Biochemist: The target is the transcriptional regulator WhiB from Prauserella: MMPADWRLSAACRGHKDADLFFAPQTPVNVERALEICHDCPVQADCADEALTARIEHGIWGGLTEDDRAAIWRHELWEAAQTR

The starting minibinder is: PRGLRYGIYREGGRIEAIFAIINENNRVFGVRVLVEDGRMRMRVRHPRVTREELREIRRIVERIIREFRARQ

Predicted starting complex, target first:
């Protein structure tokens, strides 16, 4: 397990279609990005980082901007209830 | 699962949910769920999800939704 260097190993980092992950998230673009993320050896680390660090833009680990925003909104609401 | 993050919302008579599930093989699944009229519909956004993976995903989703409803 080499989680500290996952960014160096990410399949999308050097991929010719890297701009796809920050392009408009149309159904076609999302599907193409997911195909690449599915083969990425560090997709789990990528998704976890984006969710934990609250990275708002782009597709990370197969999660769209809307996916992450919905999760964060709920988590924020839950945190407010326990304070 | 190795990782589970989610958001669940009740809006009127329906429940909508988004799950990010990381399984034991480090595969990531975005899952959208709608519960309306006592029926649950689940959509997994993944090009090559297996039947075994779907069964595990459904088990997780059903547990979390059930727990959410019990707290209402």
């Amino acid at each position: 397990m080499m989680p500290a260097d996952w960014r160096l190993s990410a399949a999308c980092r050097g991929h010719k279609d890297a701009d796809l992950f920050f392009a408009p998230q149309t159904p076609v673009n999302v599907e193409r990005a997911l195909e690449i993320c599915h083969d990425c050896p560090v997709q789990a680390d990528c998704a976890d980082e984006a969710l934990t660090a609250r990275i708002e833009h782009g597709i990370w680990g197969g999660l769209t901007e809307d996916d992450r925003a919905a999760i964060w909104r709920h988590e924020l609401w839950e945190a407010a209830q326990t304070r | 699962p190795r990782g589970l993050r989610y958001g669940i919302y009740r809006e009127g008579g329906r429940i909508e949910a988004i799950f990010a599930i990381i399984n034991e093989n480090n595969r990531v699944f975005g899952v959208r769920v709608l519960v309306e009229d006592g029926r649950m519909r689940m959509r997994v956004r993944h090009p090559r999800v297996t039947r075994e993976e779907l069964r595990e995903i459904r088990r997780i989703v059903e547990r979390i939704i059930r727990e959410f409803r019990a707290r209402q």

Structural biologist: Every structure and change in binding here is predicted, not measured.

Biochemist: The first round is R5D/R27G. Binder R5 touches target L51 and I71 and pairs with E75, while binder R27 hydrogen-bonds to target H38. Would you expect these mutations to help engagement?

Structural biologist: No, they should hinder it severely. No reliable pose emerges, but aspartate plausibly repels target E75.

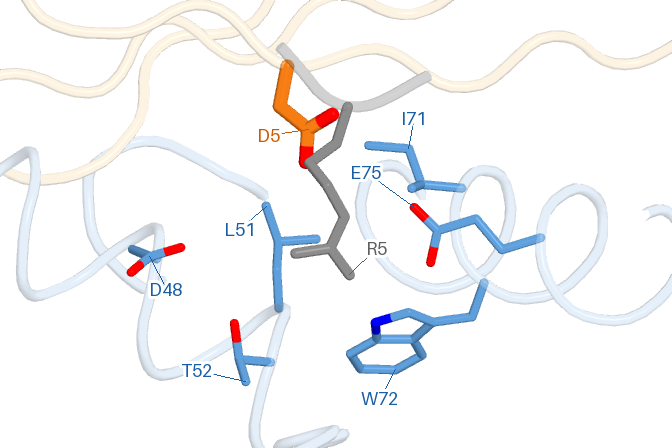
R5D overlaid on the earlier pose near target L51, I71 and E75, with the old side chain gray, the new one orange and target residues blue. Only one of the repeated predictions is pictured each time, with dashes for its possible hydrogen bonds; the description keeps to bonds found in a majority of the models.

Biochemist: Binder I8 makes a backbone hydrogen bond to target H74, and binder N26 rests on target A44. Would you expect I8S/N26V to loosen the hold?

Structural biologist: Yes, the predicted hold loosens greatly. Without a trustworthy pose, contacts cannot explain why.

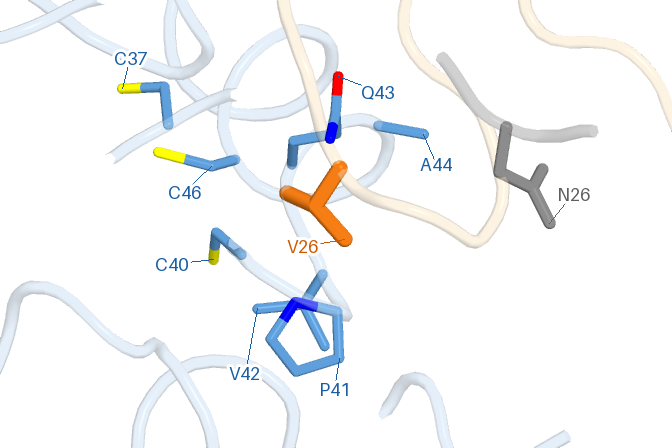
N26V overlaid on the earlier pose near target P41, Q43 and A44.

Biochemist: Binder I18 lies against target D67, A70 and I71, and binder H46 hydrogen-bonds to target H38. Does I18V/H46V weaken the modelled interaction?

Structural biologist: No, it is predicted to tighten, making this the incumbent. Binder V18 keeps the same partners, V46 only grazes target H38, and binder Y9 loses hydrogen bonds, so the contacts leave the gain unexplained.

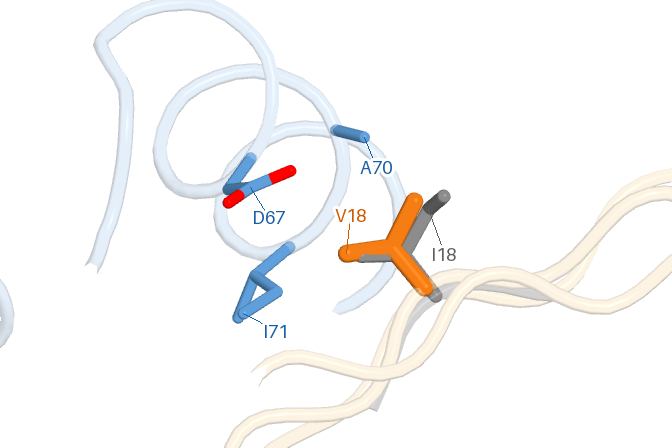
I18V beside target D67, A70 and I71.

Biochemist: Binder N26 now brushes target Q43 and A44, while R51, in the binder's helix, has no steady partner. How does N26G/R51E fare against the incumbent?

Structural biologist: About equally in the predictions, so it is not kept. Glycine makes the same light contacts, and glutamate stays off the target.

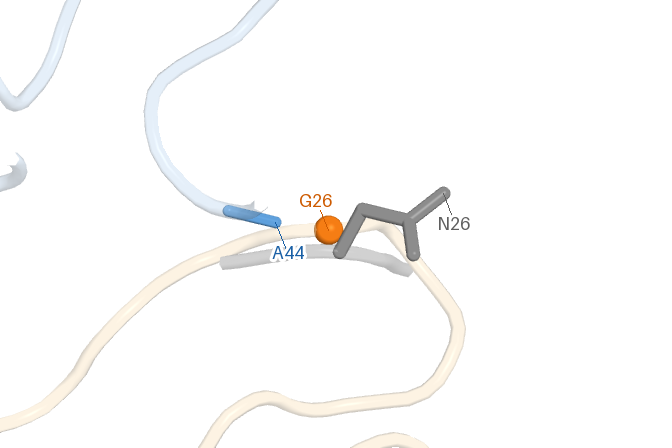
N26G beside target A44.

Biochemist: Binder G7 skims target A70, I71 and H74, and binder F68 makes no lasting contact. What happens to predicted binding with G7S/F68W?

Structural biologist: It likely goes down. Serine hydrogen-bonds to the target's A70 backbone and tryptophan grazes H74, but binder Y6 loses that histidine. Serine may crowd the strand, though neither mutation is isolated.

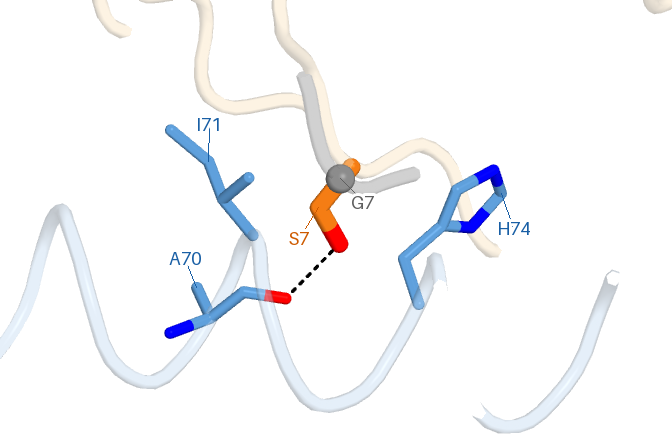
G7S beside target A70, I71 and H74.

Biochemist: Binder A20 sits on target L63, and the binder's loop residue R48 forms salt bridges with target E35 and D39. Would you expect A20S/R48T to help engagement?

Structural biologist: No, it should hinder it greatly. Threonine loses the bridges. Serine still meets target L63, but binder V28 no longer does. Lost charge pairing and a hydroxyl against leucine may both cost.

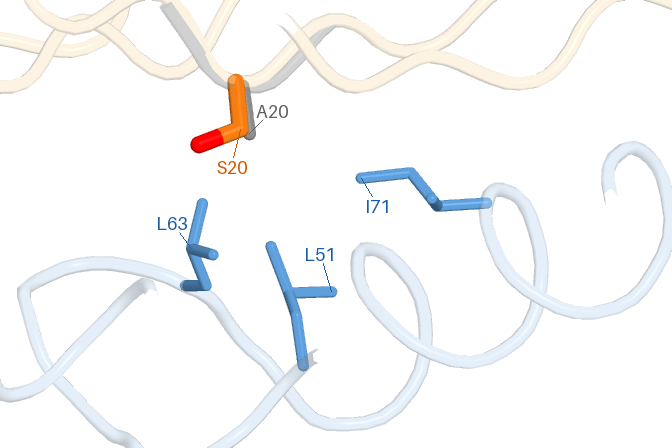
A20S near target L51, L63 and I71.

Biochemist: Y6R/R48N replaces that same arginine, plus the tyrosine lying on target H74. Would you expect it to loosen the hold?

Structural biologist: Yes, the computed hold loosens. Binder R6 pairs with target E78, but binder R71 loses that pairing, and N48 has no steady contact. An exchanged salt bridge probably cannot repay the losses.

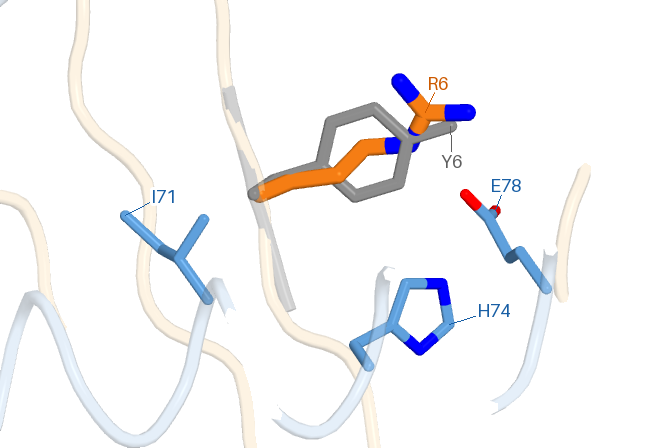
Y6R near target I71, H74 and E78.

Biochemist: Neither L4 nor F68 of the binder touches the target consistently. Does L4V/F68W weaken the modelled interaction?

Structural biologist: No, it is predicted to tighten, and both mutations carry forward. Valine stays off the target, tryptophan brushes target H74 and E78, and binder Y9 regains hydrogen bonds to the target's A70 and H74 backbones. The benefit may be indirect, and it casts suspicion on G7S in the earlier pairing.

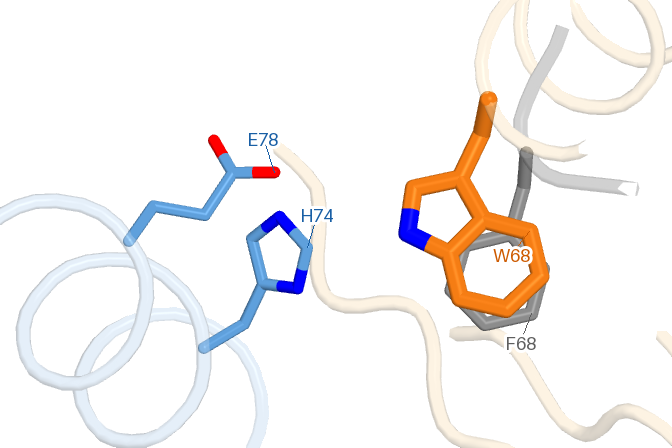
F68W beside target H74 and E78.

Biochemist: Binder I8 contacts target H74, and binder P47 nestles against target L34, E35 and H38. How does I8L/P47N fare against the incumbent?

Structural biologist: It is predicted to fare worse. Leucine preserves its contacts, but asparagine keeps only target E35, which loses its bridge to binder R48. Proline may help position this loop.

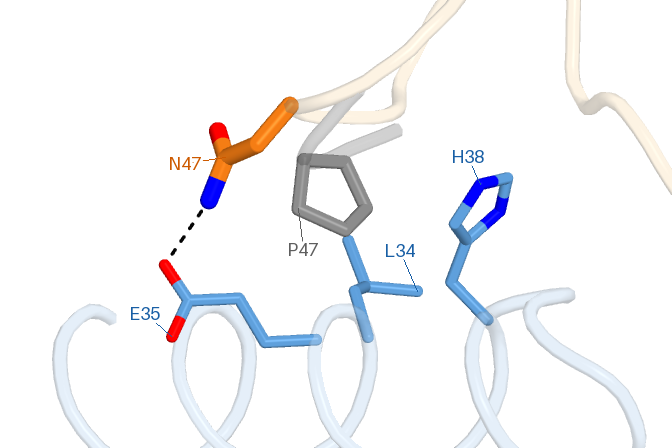
P47N beside target L34, E35 and H38.

Biochemist: Binder R5 spans target L51, I71 and E75, while binder Y9 covers target A70, R73 and H74. What happens to predicted binding with R5V/Y9L?

Structural biologist: It likely falls sharply. Valine retains only target L51, and leucine meets target H74 and W77. Neither can replace the polar bonds, and binder Y6 and I8 also lose contacts, suggesting the whole strand is unsettled.

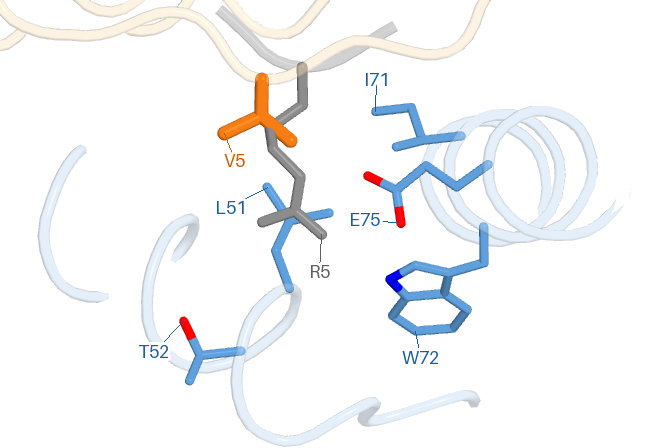
R5V near target L51, I71 and E75.

Biochemist: Binder R27 hydrogen-bonds to target H38, and binder R32 pairs with target D67. Would you expect R27K/R32Y to help engagement?

Structural biologist: No, it should hinder it badly. Lysine merely skims target H38 and Q43, and tyrosine finds no steady partner. Arginine's reach and branched hydrogen-bonding head probably matter at one or both sites.

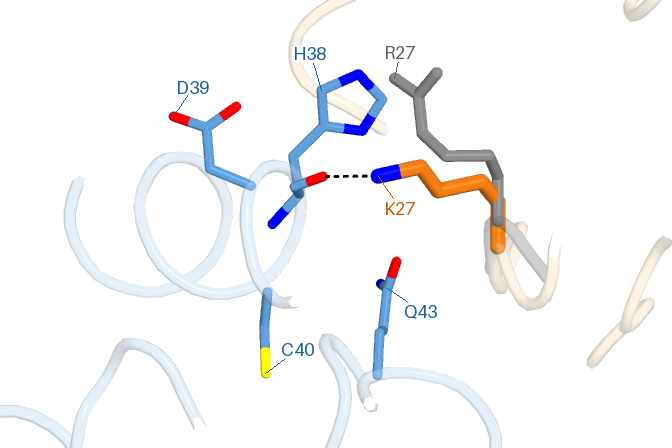
R27K near target H38, C40 and Q43.

Biochemist: Y9T/V18A changes the tyrosine on target A70, R73 and H74 and the valine on target D67, A70 and I71. Would you expect a looser hold?

Structural biologist: Yes, it should loosen. Threonine makes no stable contact, and alanine hardly reaches valine's partners. Both seem too short for this target helix.

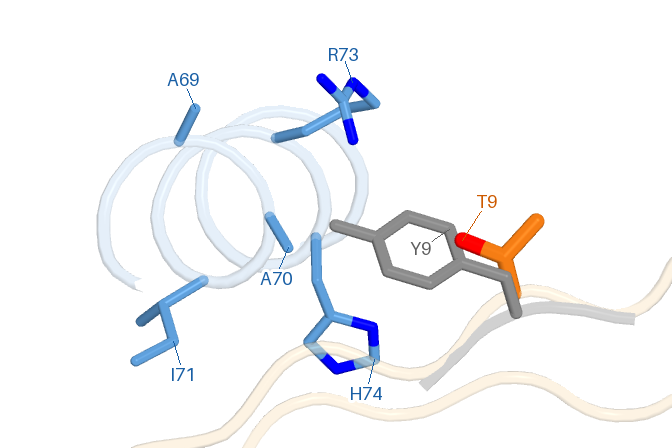
Y9T near target A70, R73 and H74.

Biochemist: Binder R2 currently lacks a steady partner, and P47 still lies on target L34, E35 and H38. Does R2M/P47K weaken the modelled interaction?

Structural biologist: No, the prediction is essentially unaffected, so the incumbent stays. Methionine meets target D48 and L51, and lysine forms a salt bridge with target E31. These gains may offset proline's lost packing.

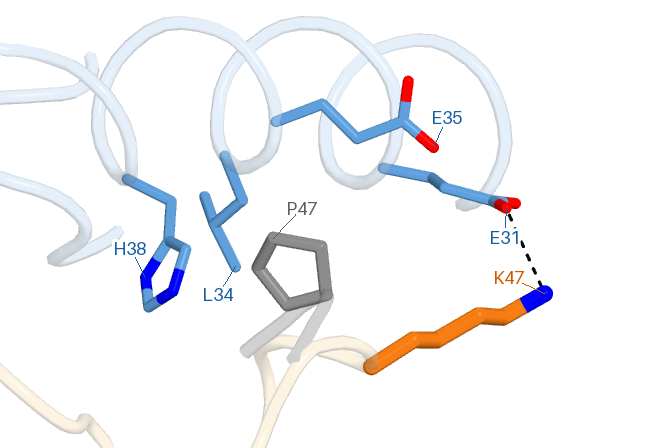
P47K near target E31, L34, E35 and H38.

Biochemist: Binder V18 touches target D67, A70 and I71, and binder I22 touches target A44. How does V18A/I22L compare with the incumbent?

Structural biologist: It fares worse in the predictions. Leucine keeps target A44 and adds D48, while alanine again scarcely reaches the helix, making it the likelier cause.

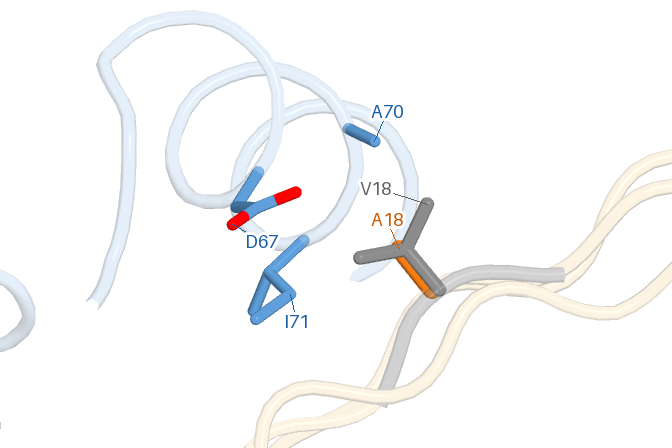
V18A beside target D67, A70 and I71.

Biochemist: R5H/R48L replaces the arginine paired with target E75 and the one paired with target E35 and D39. What happens to predicted binding?

Structural biologist: It likely drops. Histidine still lies against target L51 and I71, and leucine grazes H38, but the salt bridges vanish. Packing alone appears insufficient.

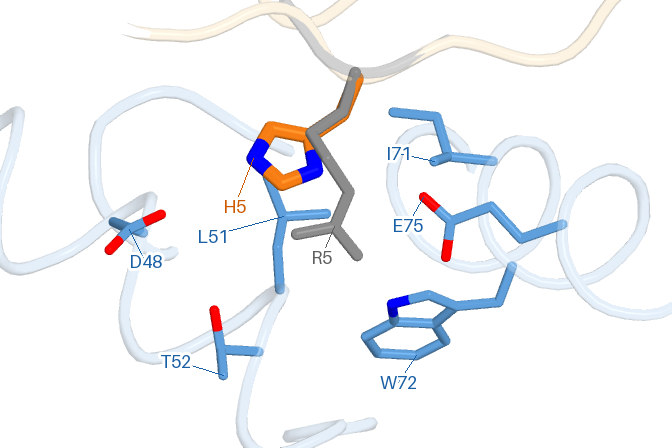
R5H near target L51, I71 and E75.

Biochemist: Binder A20 rests on target L63, and binder R48 bridges target E35 and D39. Would you expect A20L/R48K to help engagement?

Structural biologist: No, it should hinder it. Lysine keeps the charge but no steady contact. Leucine adds target A47, yet binder R5 loses target I71 and binder Y9 loses its hydrogen bonds, perhaps because the extra bulk shifts the sheet.

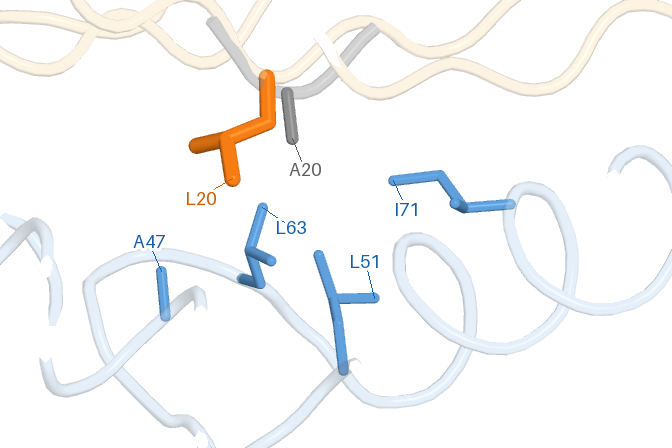
A20L near target A47, L51, L63 and I71.

Biochemist: R2N/A20G changes an arginine without a steady partner and that same alanine on target L63. Would you expect it to loosen the hold?

Structural biologist: Yes, the predicted hold loosens. Asparagine also finds no partner, and glycine only brushes target L63 and I71. Alanine's methyl seems to fit best, although each replacement comes with a second mutation.

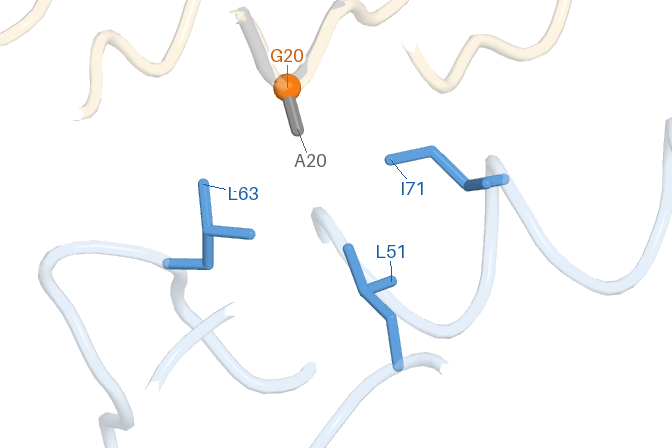
A20G near target L51, L63 and I71.

Biochemist: Binder V18 lies on target D67, A70 and I71, and binder N26 on target A44. Does V18F/N26G weaken the modelled interaction?

Structural biologist: No, it is predicted to tighten, and both mutations are kept. Phenylalanine trades target A70 for L63, while glycine makes a backbone-to-backbone hydrogen bond with target A44. Binder R27 gains bonds to target C40 and Q43, and binder E11 pairs with target R73. The ring plausibly fills hydrophobic space. The earlier N26G variant is neutral, but glycine may contribute here.

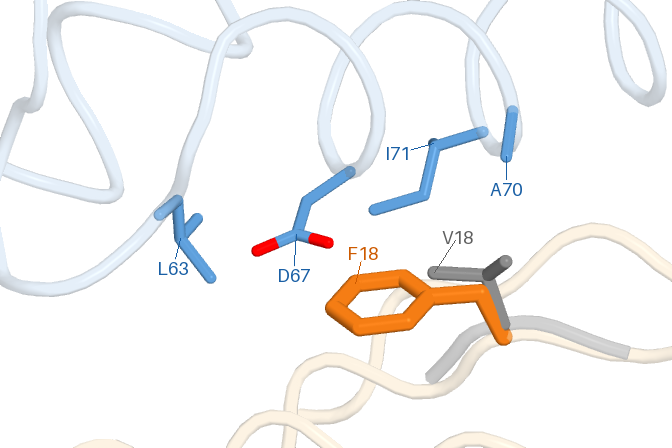
V18F near target L63, D67, A70 and I71.

Biochemist: Which design is best overall?

Structural biologist: This one, carrying L4V/I18F/N26G/H46V/F68W, has a confidently modelled interface and is predicted to bind far better than the start: PRGVRYGIYREGGRIEAFFAIINENGRVFGVRVLVEDGRMRMRVRVPRVTREELREIRRIVERIIREWRARQ

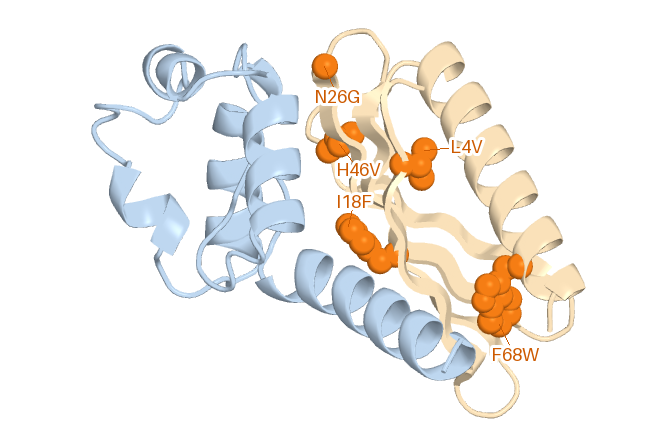
The final complex, with the target pale blue, the binder pale orange and side chains that differ from the start as orange spheres.

Biochemist: What does this target want from a binder?

Structural biologist: The predictions favor a fitted hydrophobic center ringed by arginines, though paired mutations make individual preferences tentative. Over target L63 and I71, they favor phenylalanine at binder position 18 and alanine at 20, with V28 alongside. Binder Y6, I8 and Y9 gather around target H74, with Y9 supplying both a ring and a hydrogen bond.

Around that center, they favor binder R5 for target E75, R32 and R45 for target D67, R48 for target E35 and D39, and R27 for hydrogen bonds near target H38 and Q43. Glycine suits binder position 26 and proline suits 47, where lysine also seems tolerated.

They disfavor replacing binder R5, R27, R32 or R48, even with lysine at 27 or 48, as well as losing the ring at 9, shrinking 18 to alanine, or making 20 smaller, bulkier or polar.